Mutating a nanobody against the pyocin activator PrtN

The target is the pyocin activator protein PrtN from Rhodobacterales, or possibly one domain of it. The site is mostly helical and mixes aromatic, aliphatic and charged side chains.

Target sequence: MNTAIMMMAMYNAQAIIDSEKVAQDWFELSVGKFHEKIRAGQIKLPLVLIEEESQKCAKGIHLIDFADYIDARHAAEKELKLMGH

Starting nanobody: EVQLVESGGGVVQPGRSLRLSCAASGFFISLFTMHWVRQAPGKGLEWIGNIDYDGNTNYNPSLKSLVTISRDDSTNTLYLQMNSLRAEDTAIYYCARGRLGVSSSPDLDNLGSWGKGTLVTVSS

Co-folded model of the target and the binder:
């Protein structure tokens, strides 16, 4: 099963997902804590702006970047298992 | 709206077997490590085991011969098979979803969303 296809089904094929929804659905973090971890480099996901003209800065994540993040996490864990950890 | 709902609990005689189910919604279980945990009356939480996204299972060494964890990705359901049940297996059994960004180790601090639990009573 392709991760991006599963995510398209979850998010009605939206190209950019609200970062608050990603934080809640996948990381179980508040959006503030989620953004903090991204800025610190602890979660390697690019944030993008959704609303350009507002002082309110809604943040999003490209679906493709998130699918790549999940696949990279799984591959890293699989590599550690193969090394006997 | 991540949800986990355990079922299959009840009263069972010692020596019998029982299979518990955990129906998941709001996410695909194949993308997470899924865990079973129990709590006996008056005791702390005891980790039973997990199944990771690759389908590999890990078990509490003290329970390894008595339990089997599996999942059905087409129904998004996690299972716990328990054999040779004893009175000390009386507990509330919970399923839980592992957190992303942490290891799939048995540390209970690595667990995110939990189900409400299903009670198993082993009584003659």
């Amino acid at each position: 099963m392709n991760t991006a296809i599963m995510m398209m089904a979850m998010y009605n094929a939206q190209a950019i997902i609200d970062s608050e929804k990603v934080a809640q659905d996948w990381f179980e973090l508040s959006v503030g804590k989620f953004h903090e971890k991204i800025r610190a480099g602890q979660i390697k996901l690019p944030l993008v702006l959704i609303e350009e003209e507002s002082q309110k800065c809604a943040k999003g994540i490209h679906l493709i970047d998130f699918a790549d993040y999940i696949d990279a996490r799984h591959a890293a864990e699989k590599e550690l298992k193969l090394m006997g950890h | 709206e991540v949800q986990l709902v355990e079922s299959g609990g009840g009263v069972v005689q010692p020596g019998r077997s029982l299979r518990l189910s955990c129906a998941a919604s709001g996410f695909f279980i194949s993308l997470f490590t899924m865990h079973w945990v129990r709590q006996a009356p008056g005791k702390g939480l005891e980790w039973i085991g997990n199944i990771d996204y690759d389908g590999n299972t890990n078990y509490n060494p003290s329970l390894k011969s008595l339990v089997t964890i599996s999942r059905d990705d087409s129904t998004n359901t996690l299972y716990l098979q328990m054999n040779s049940l004893r009175a000390e297996d009386t507990a509330i059994y919970y399923c839980a979803r592992g957190r992303l960004g942490v290891s799939s180790s048995p540390d209970l601090d690595n667990l995110g969303s939990w189900g409400k639990g299903t009670l198993v009573t082993v009584s003659s």

Residues are numbered sequentially along each chain, not by an antibody scheme. Every structure and every change in binding described here is computed, and none is measured. Each variant is made from and compared with the parent, the best design so far.

Binder Leu100, in CDR3, rests against target Trp26, Phe27 and Ile70. What does Leu100→Gln do?

Result: The variant scores below the parent and is dropped. It has no reliable pose, but a polar amide is probably a poor match for these hydrophobic side chains.

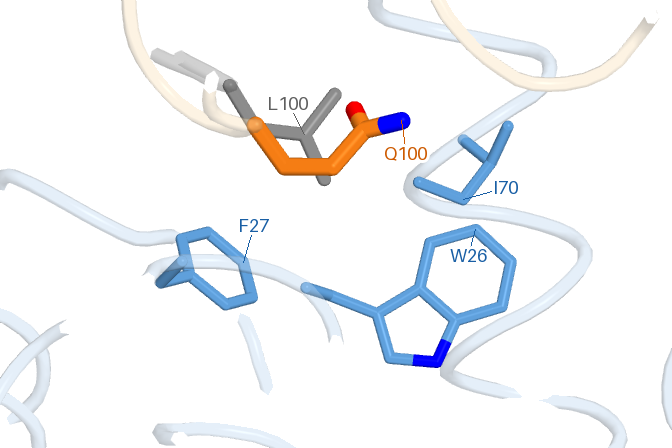
Binder Leu100→Gln, with the old side chain in gray, the new one in orange, and target Trp26, Phe27 and Ile70 in blue. Only one of the repeated predictions is pictured each time, with dashes for its possible hydrogen bonds; the description keeps to bonds found in a majority of the models.

Binder Tyr53, in CDR2, lies against target His74 and Glu77 and hydrogen bonds to the backbone of His74 and Lys78. What if Tyr53→Phe is paired with Leu100→Phe at the hydrophobic patch?

Result: The pair is a predicted gain and becomes the parent. Phe53 gives up the hydrogen bonds but keeps the packing. Phe100 retains leucine's partners and also reaches target Tyr69 and Arg73. The larger ring may fill the patch better, though this variant cannot divide the credit between its mutations.

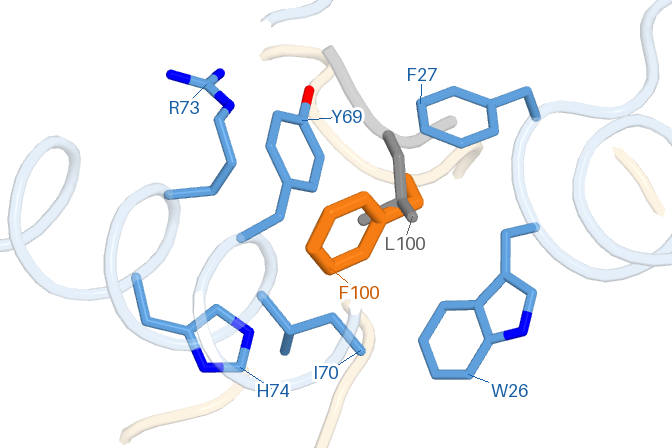
Binder Leu100→Phe with target Trp26, Phe27, Tyr69, Ile70, Arg73 and His74.

The ring of binder Phe53 now leans on target His74 and Glu77. How does Phe53→Thr fare?

Result: It comes out behind in the prediction, and Phe53 stays. The pose is uncertain, but threonine may be too short to cover the surface that the ring does.

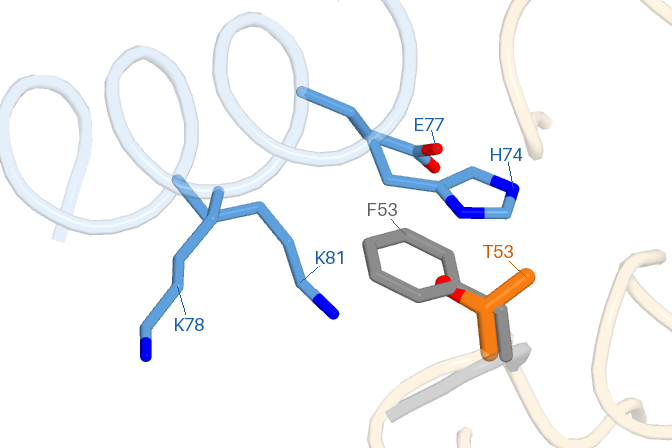
Binder Phe53→Thr with target His74, Glu77, Lys78 and Lys81.

What about Phe53→Lys, which swaps the ring beside target His74 and Glu77 for a positive charge?

Result: The predicted loss is large, and no dependable pose emerges. Although Glu77 offers an opposite charge, target Lys78 and Lys81 are also near, so repulsion may add to the cost of losing the ring.

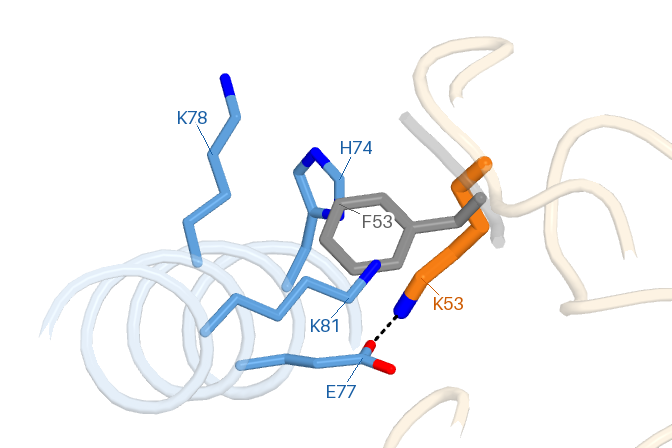
Binder Phe53→Lys with target His74, Glu77, Lys78 and Lys81.

Binder Ser30, in CDR1, only grazes target Met6, and binder Gly112, in CDR3, only grazes target Glu28. What follows from Ser30→Asn with Gly112→Tyr?

Result: The variant scores about level with the parent, which is retained. Asn30 brushes target Met6 and His74, and Tyr112 settles against Glu28. Backbone hydrogen bonds disappear from binder Gly101 to target Arg73 and from binder Ser113 to Glu28, so gains and losses may cancel.

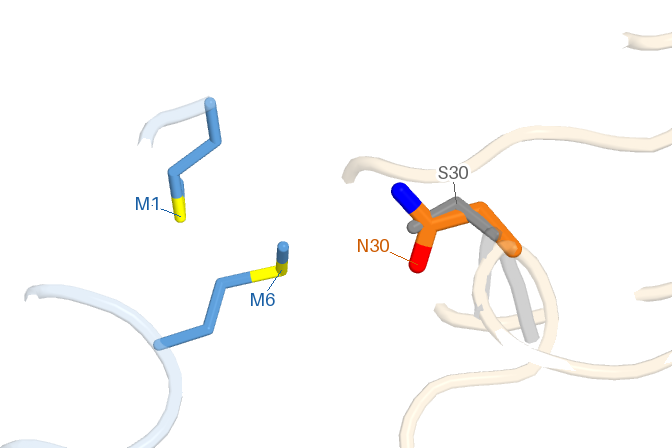
Binder Ser30→Asn with target Met1 and Met6.

Binder Asp52, in CDR2, forms a salt bridge with target Lys81. What is the effect of Asp52→Gln?

Result: The variant is predicted to bind worse, so Asp52 remains. Its contacts cannot be assigned reliably, but a neutral amide cannot form the salt bridge, which is the likely cost.

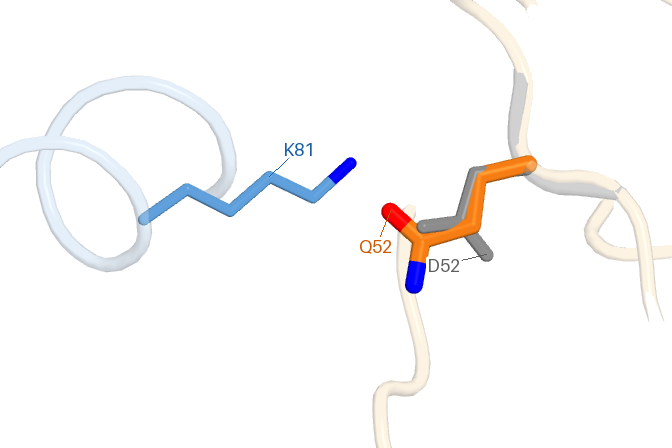
Binder Asp52→Gln, laid onto the parent's pose, with target Lys81.

Binder Leu31, in CDR1, touches target Met6, Trp26 and His74, and its backbone hydrogen bonds to His74. How does Leu31→Tyr compare?

Result: It scores above the parent and is carried forward. Tyr31 keeps those contacts, extends to target Thr3 and Ile70, and hydrogen bonds to Thr3. Tyrosine seems to suit a broad, largely hydrophobic surface with a polar group at its edge.

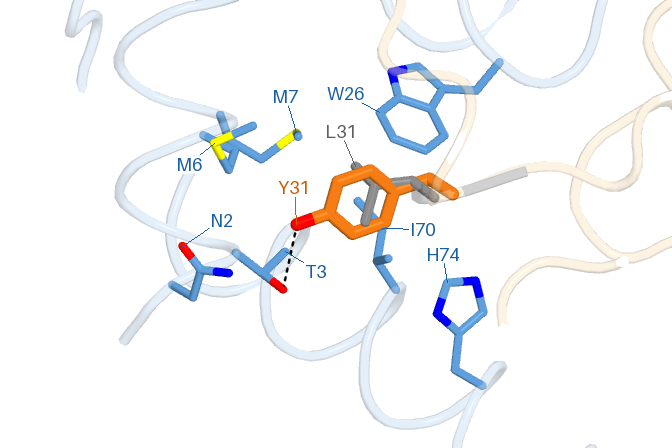
Binder Leu31→Tyr with target Thr3, Met6, Met7, Trp26, Ile70 and His74.

Binder Asn56, in CDR2, makes only glancing contact with target Lys81. What happens with Asn56→Asp?

Result: This variant comes out ahead in the prediction and is the new parent. Asp56 forms a salt bridge with Lys81. Since the side chain hardly changes size, the added charge is the probable cause.

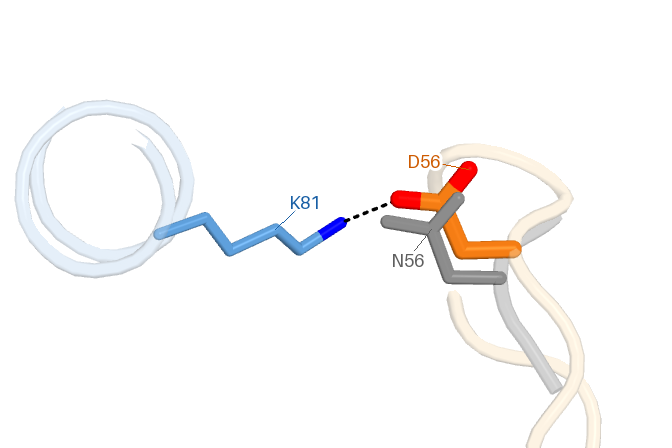
Binder Asn56→Asp with target Lys81.

Binder Tyr31 spans target Thr3, Met6, Trp26, Ile70 and His74. With Asp56 in place, what does the reversal Tyr31→Leu do?

Result: It is a predicted loss, and Tyr31 is kept. Leucine still meets Met6, Trp26 and His74 but misses Thr3 and Ile70. This supports a role for tyrosine's reach, without separating its ring from its hydroxyl.

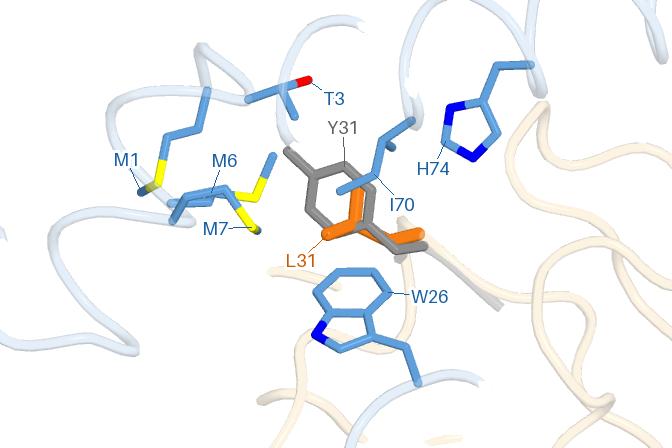
Binder Tyr31→Leu with target Thr3, Met6, Met7, Trp26, Ile70 and His74.

Binder Asp54, in CDR2, lies along target Lys78 and forms another salt bridge with Lys81. How does Asp54→Leu turn out?

Result: It scores far below the parent and cannot be placed on the target with confidence. Leucine is branched like aspartate but uncharged, so this position beside two lysines probably depends on the negative charge.

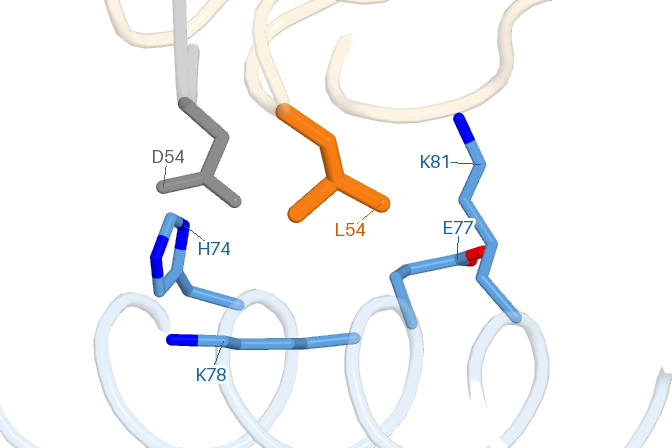
Binder Asp54→Leu with target His74, Glu77, Lys78 and Lys81.

Binder Gly26, in CDR1, just reaches target Met10, while binder Gly98 and Val102, in CDR3, have no consistent target contact. What do Gly26→Ile, Gly98→Ala and Val102→Glu do together?

Result: The variant is predicted to bind better, and all three mutations enter the parent. Ile26 only skims target Met10 and Asp25, and Ala98 and Glu102 still lack steady partners, so their own contacts do not explain the gain. Elsewhere, binder Tyr31 picks up target Met7, and binder Arg99 comes to rest on target Phe27 and Glu28. The loops may have shifted, but no single mutation can be credited.

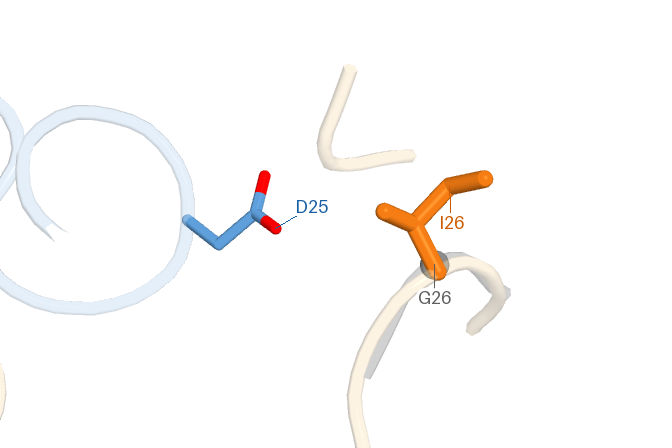
Binder Gly26→Ile with target Asp25.

Binder Arg97, in CDR3, hydrogen bonds to the backbone of target Asp25 and forms a salt bridge with target Glu28. What comes of Arg97→Leu?

Result: The variant falls far behind in the prediction and has no trustworthy pose. Leucine can supply neither interaction, which probably explains its poor fit to this acidic part of the site.

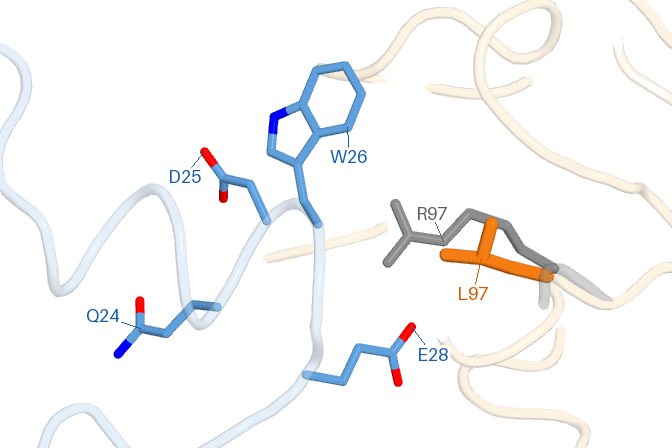
Binder Arg97→Leu, laid onto the parent's pose, with target Gln24, Asp25, Trp26 and Glu28.

And what if Arg97→Gly simply removes the side chain that reaches target Asp25 and Glu28?

Result: This too is a large predicted loss, and Arg97 stays. Gly97 makes no lasting contact with the target. With both leucine and glycine faring badly, the missing charge and hydrogen bond are the likeliest shared cause.

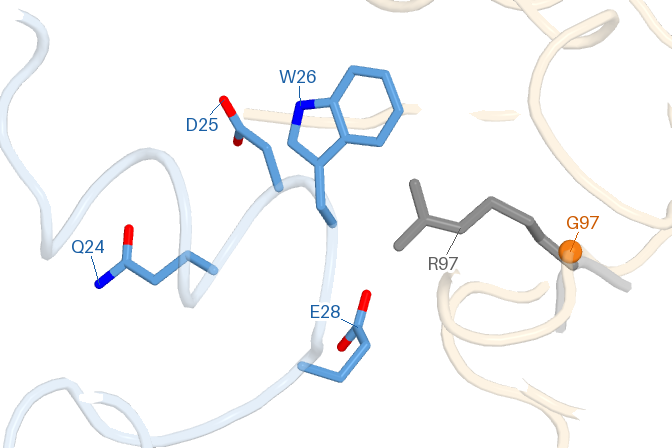
Binder Arg97→Gly with target Gln24, Asp25, Trp26 and Glu28.

In the current parent, binder Phe53 covers target His74, Glu77 and Lys78. How does a different ring perform, in Phe53→His?

Result: It scores below the parent. His53 packs against His74 alone, and neighboring binder Asp54 loses its packing against Lys78. Taken with threonine and lysine, this suggests that the position favors a larger, less polar aromatic ring.

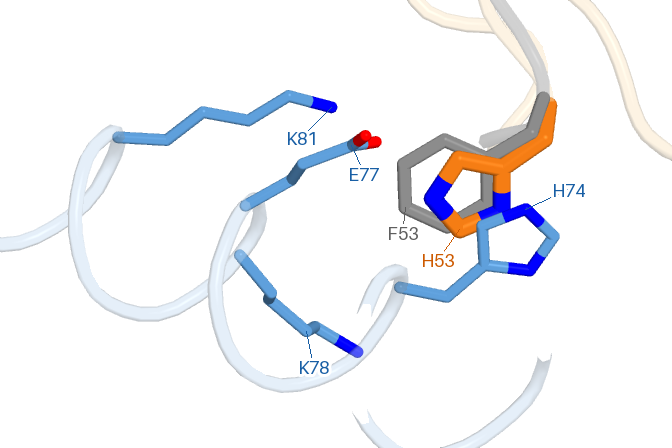
Binder Phe53→His with target His74, Glu77, Lys78 and Lys81.

Binder Phe100 now contacts target Trp26, Phe27, Tyr69, Ile70, Arg73 and His74, and shares a backbone-to-backbone hydrogen bond with Trp26. What does the reversal Phe100→Leu do?

Result: The variant is predicted to bind far worse, so Phe100 is retained. Leucine loses Tyr69, His74 and the hydrogen bond. Binder Tyr31 also lets go of target Met7, and binder Arg99 of target Phe27 and Glu28. This single mutation isolates the value of Phe100 in this parent, where the ring appears both to fill the patch and to support nearby contacts.

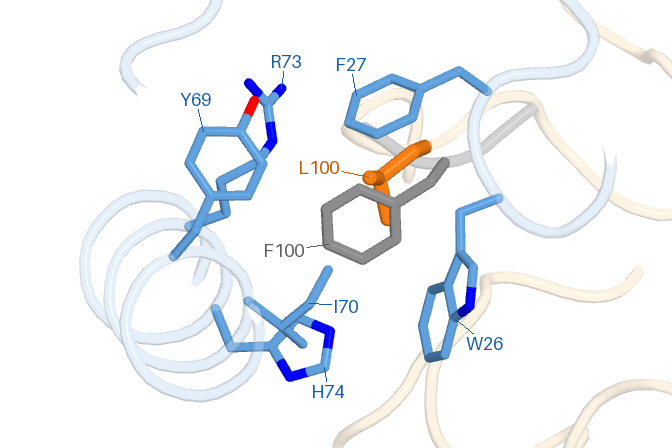
Binder Phe100→Leu with target Trp26, Phe27, Tyr69, Ile70, Arg73 and His74.

Binder Tyr31 touches target Thr3, Met6, Met7, Trp26, Ile70 and His74, while binder Phe53 touches target His74, Glu77 and Lys78. What if Tyr31→Leu and Phe53→Tyr restore both starting residues?

Result: The pair scores far below the parent and is discarded. Leu31 loses Thr3, Met7 and Ile70. Tyr53 hydrogen bonds to the His74 backbone, but neither it nor binder Asp54 packs against Lys78. New contacts from binder Phe28 to target Ala9 and Met10 evidently do not compensate. The loss exceeds that of Tyr31→Leu alone, hinting that phenylalanine is preferable at position 53, although the two comparisons use different parents.

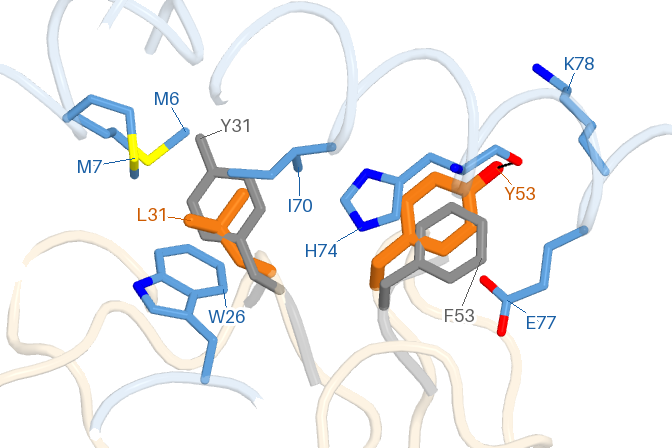
Binder Tyr31→Leu and Phe53→Tyr with target Met6, Met7, Trp26, Ile70, His74, Glu77 and Lys78.

Binder Gly112 sits at the fringe of target Glu28. How does Gly112→His fare?

Result: It comes out behind in the prediction, leaving the parent unchanged. His112 hardly engages Glu28. Binder Arg99 gains a hydrogen bond to the backbone of target Phe27, but binder Ser113 loses its backbone hydrogen bond to Glu28. That bond also vanishes in the Tyr112 variant, so bulk here may disturb it, with tyrosine's packing or the accompanying Asn30 perhaps making up the difference there.

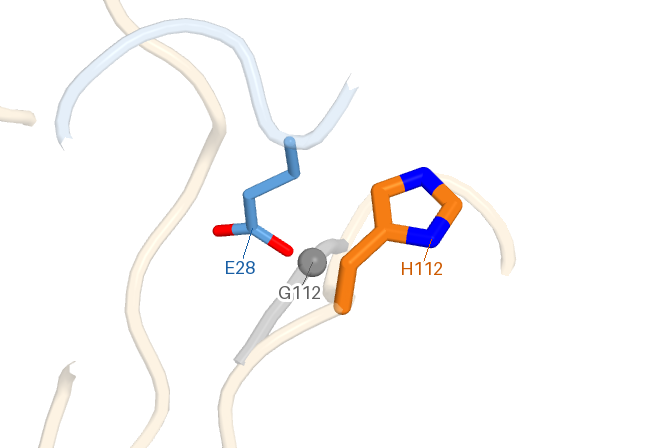
Binder Gly112→His with target Glu28.

The best design carries Gly26→Ile, Leu31→Tyr, Tyr53→Phe, Asn56→Asp, Gly98→Ala, Leu100→Phe and Val102→Glu. It is predicted to bind far better than the starting nanobody, and its interface is modelled with confidence.

Final nanobody: EVQLVESGGGVVQPGRSLRLSCAASIFFISYFTMHWVRQAPGKGLEWIGNIDFDGDTNYNPSLKSLVTISRDDSTNTLYLQMNSLRAEDTAIYYCARARFGESSSPDLDNLGSWGKGTLVTVSS

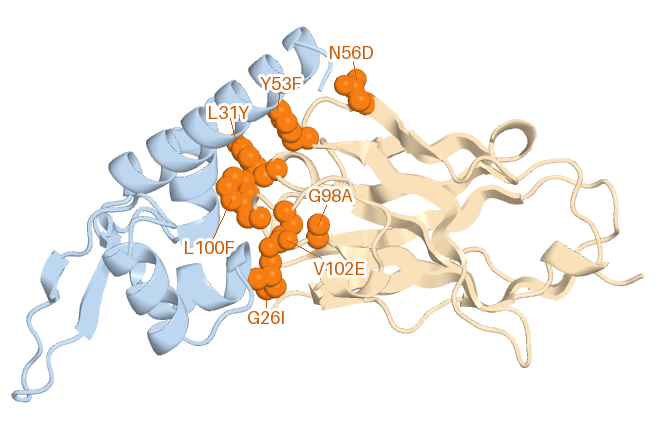
The whole final complex, with the target in pale blue, the binder in pale orange, and side chains that differ from the start as orange spheres.

Against this target, the predictions favor aromatic side chains at three binder positions. Phe100 covers the patch around target Trp26, Phe27, Tyr69 and Ile70. Tyr31 stretches from target Trp26 and His74 to Met7 and a hydrogen bond with Thr3. Phe53 lies along target His74, Glu77 and Lys78. Binder Phe28 and Phe32 add packing against target Met6 and Trp26 respectively, though neither is tested by mutation.

Around these rings, the predictions favor complementary charges: aspartates at binder positions 52, 54 and 56 for target Lys81, and arginine at 97 for target Glu28 and the Asp25 backbone. Binder Ile26, Ala98 and Glu102 are supported only as a group. The predictions argue against leucine at 31, leucine or glutamine at 100, threonine, lysine or histidine at 53, and removing the charge at 52, 54 or 97. At 112 they give no reason to replace glycine with a bulky side chain.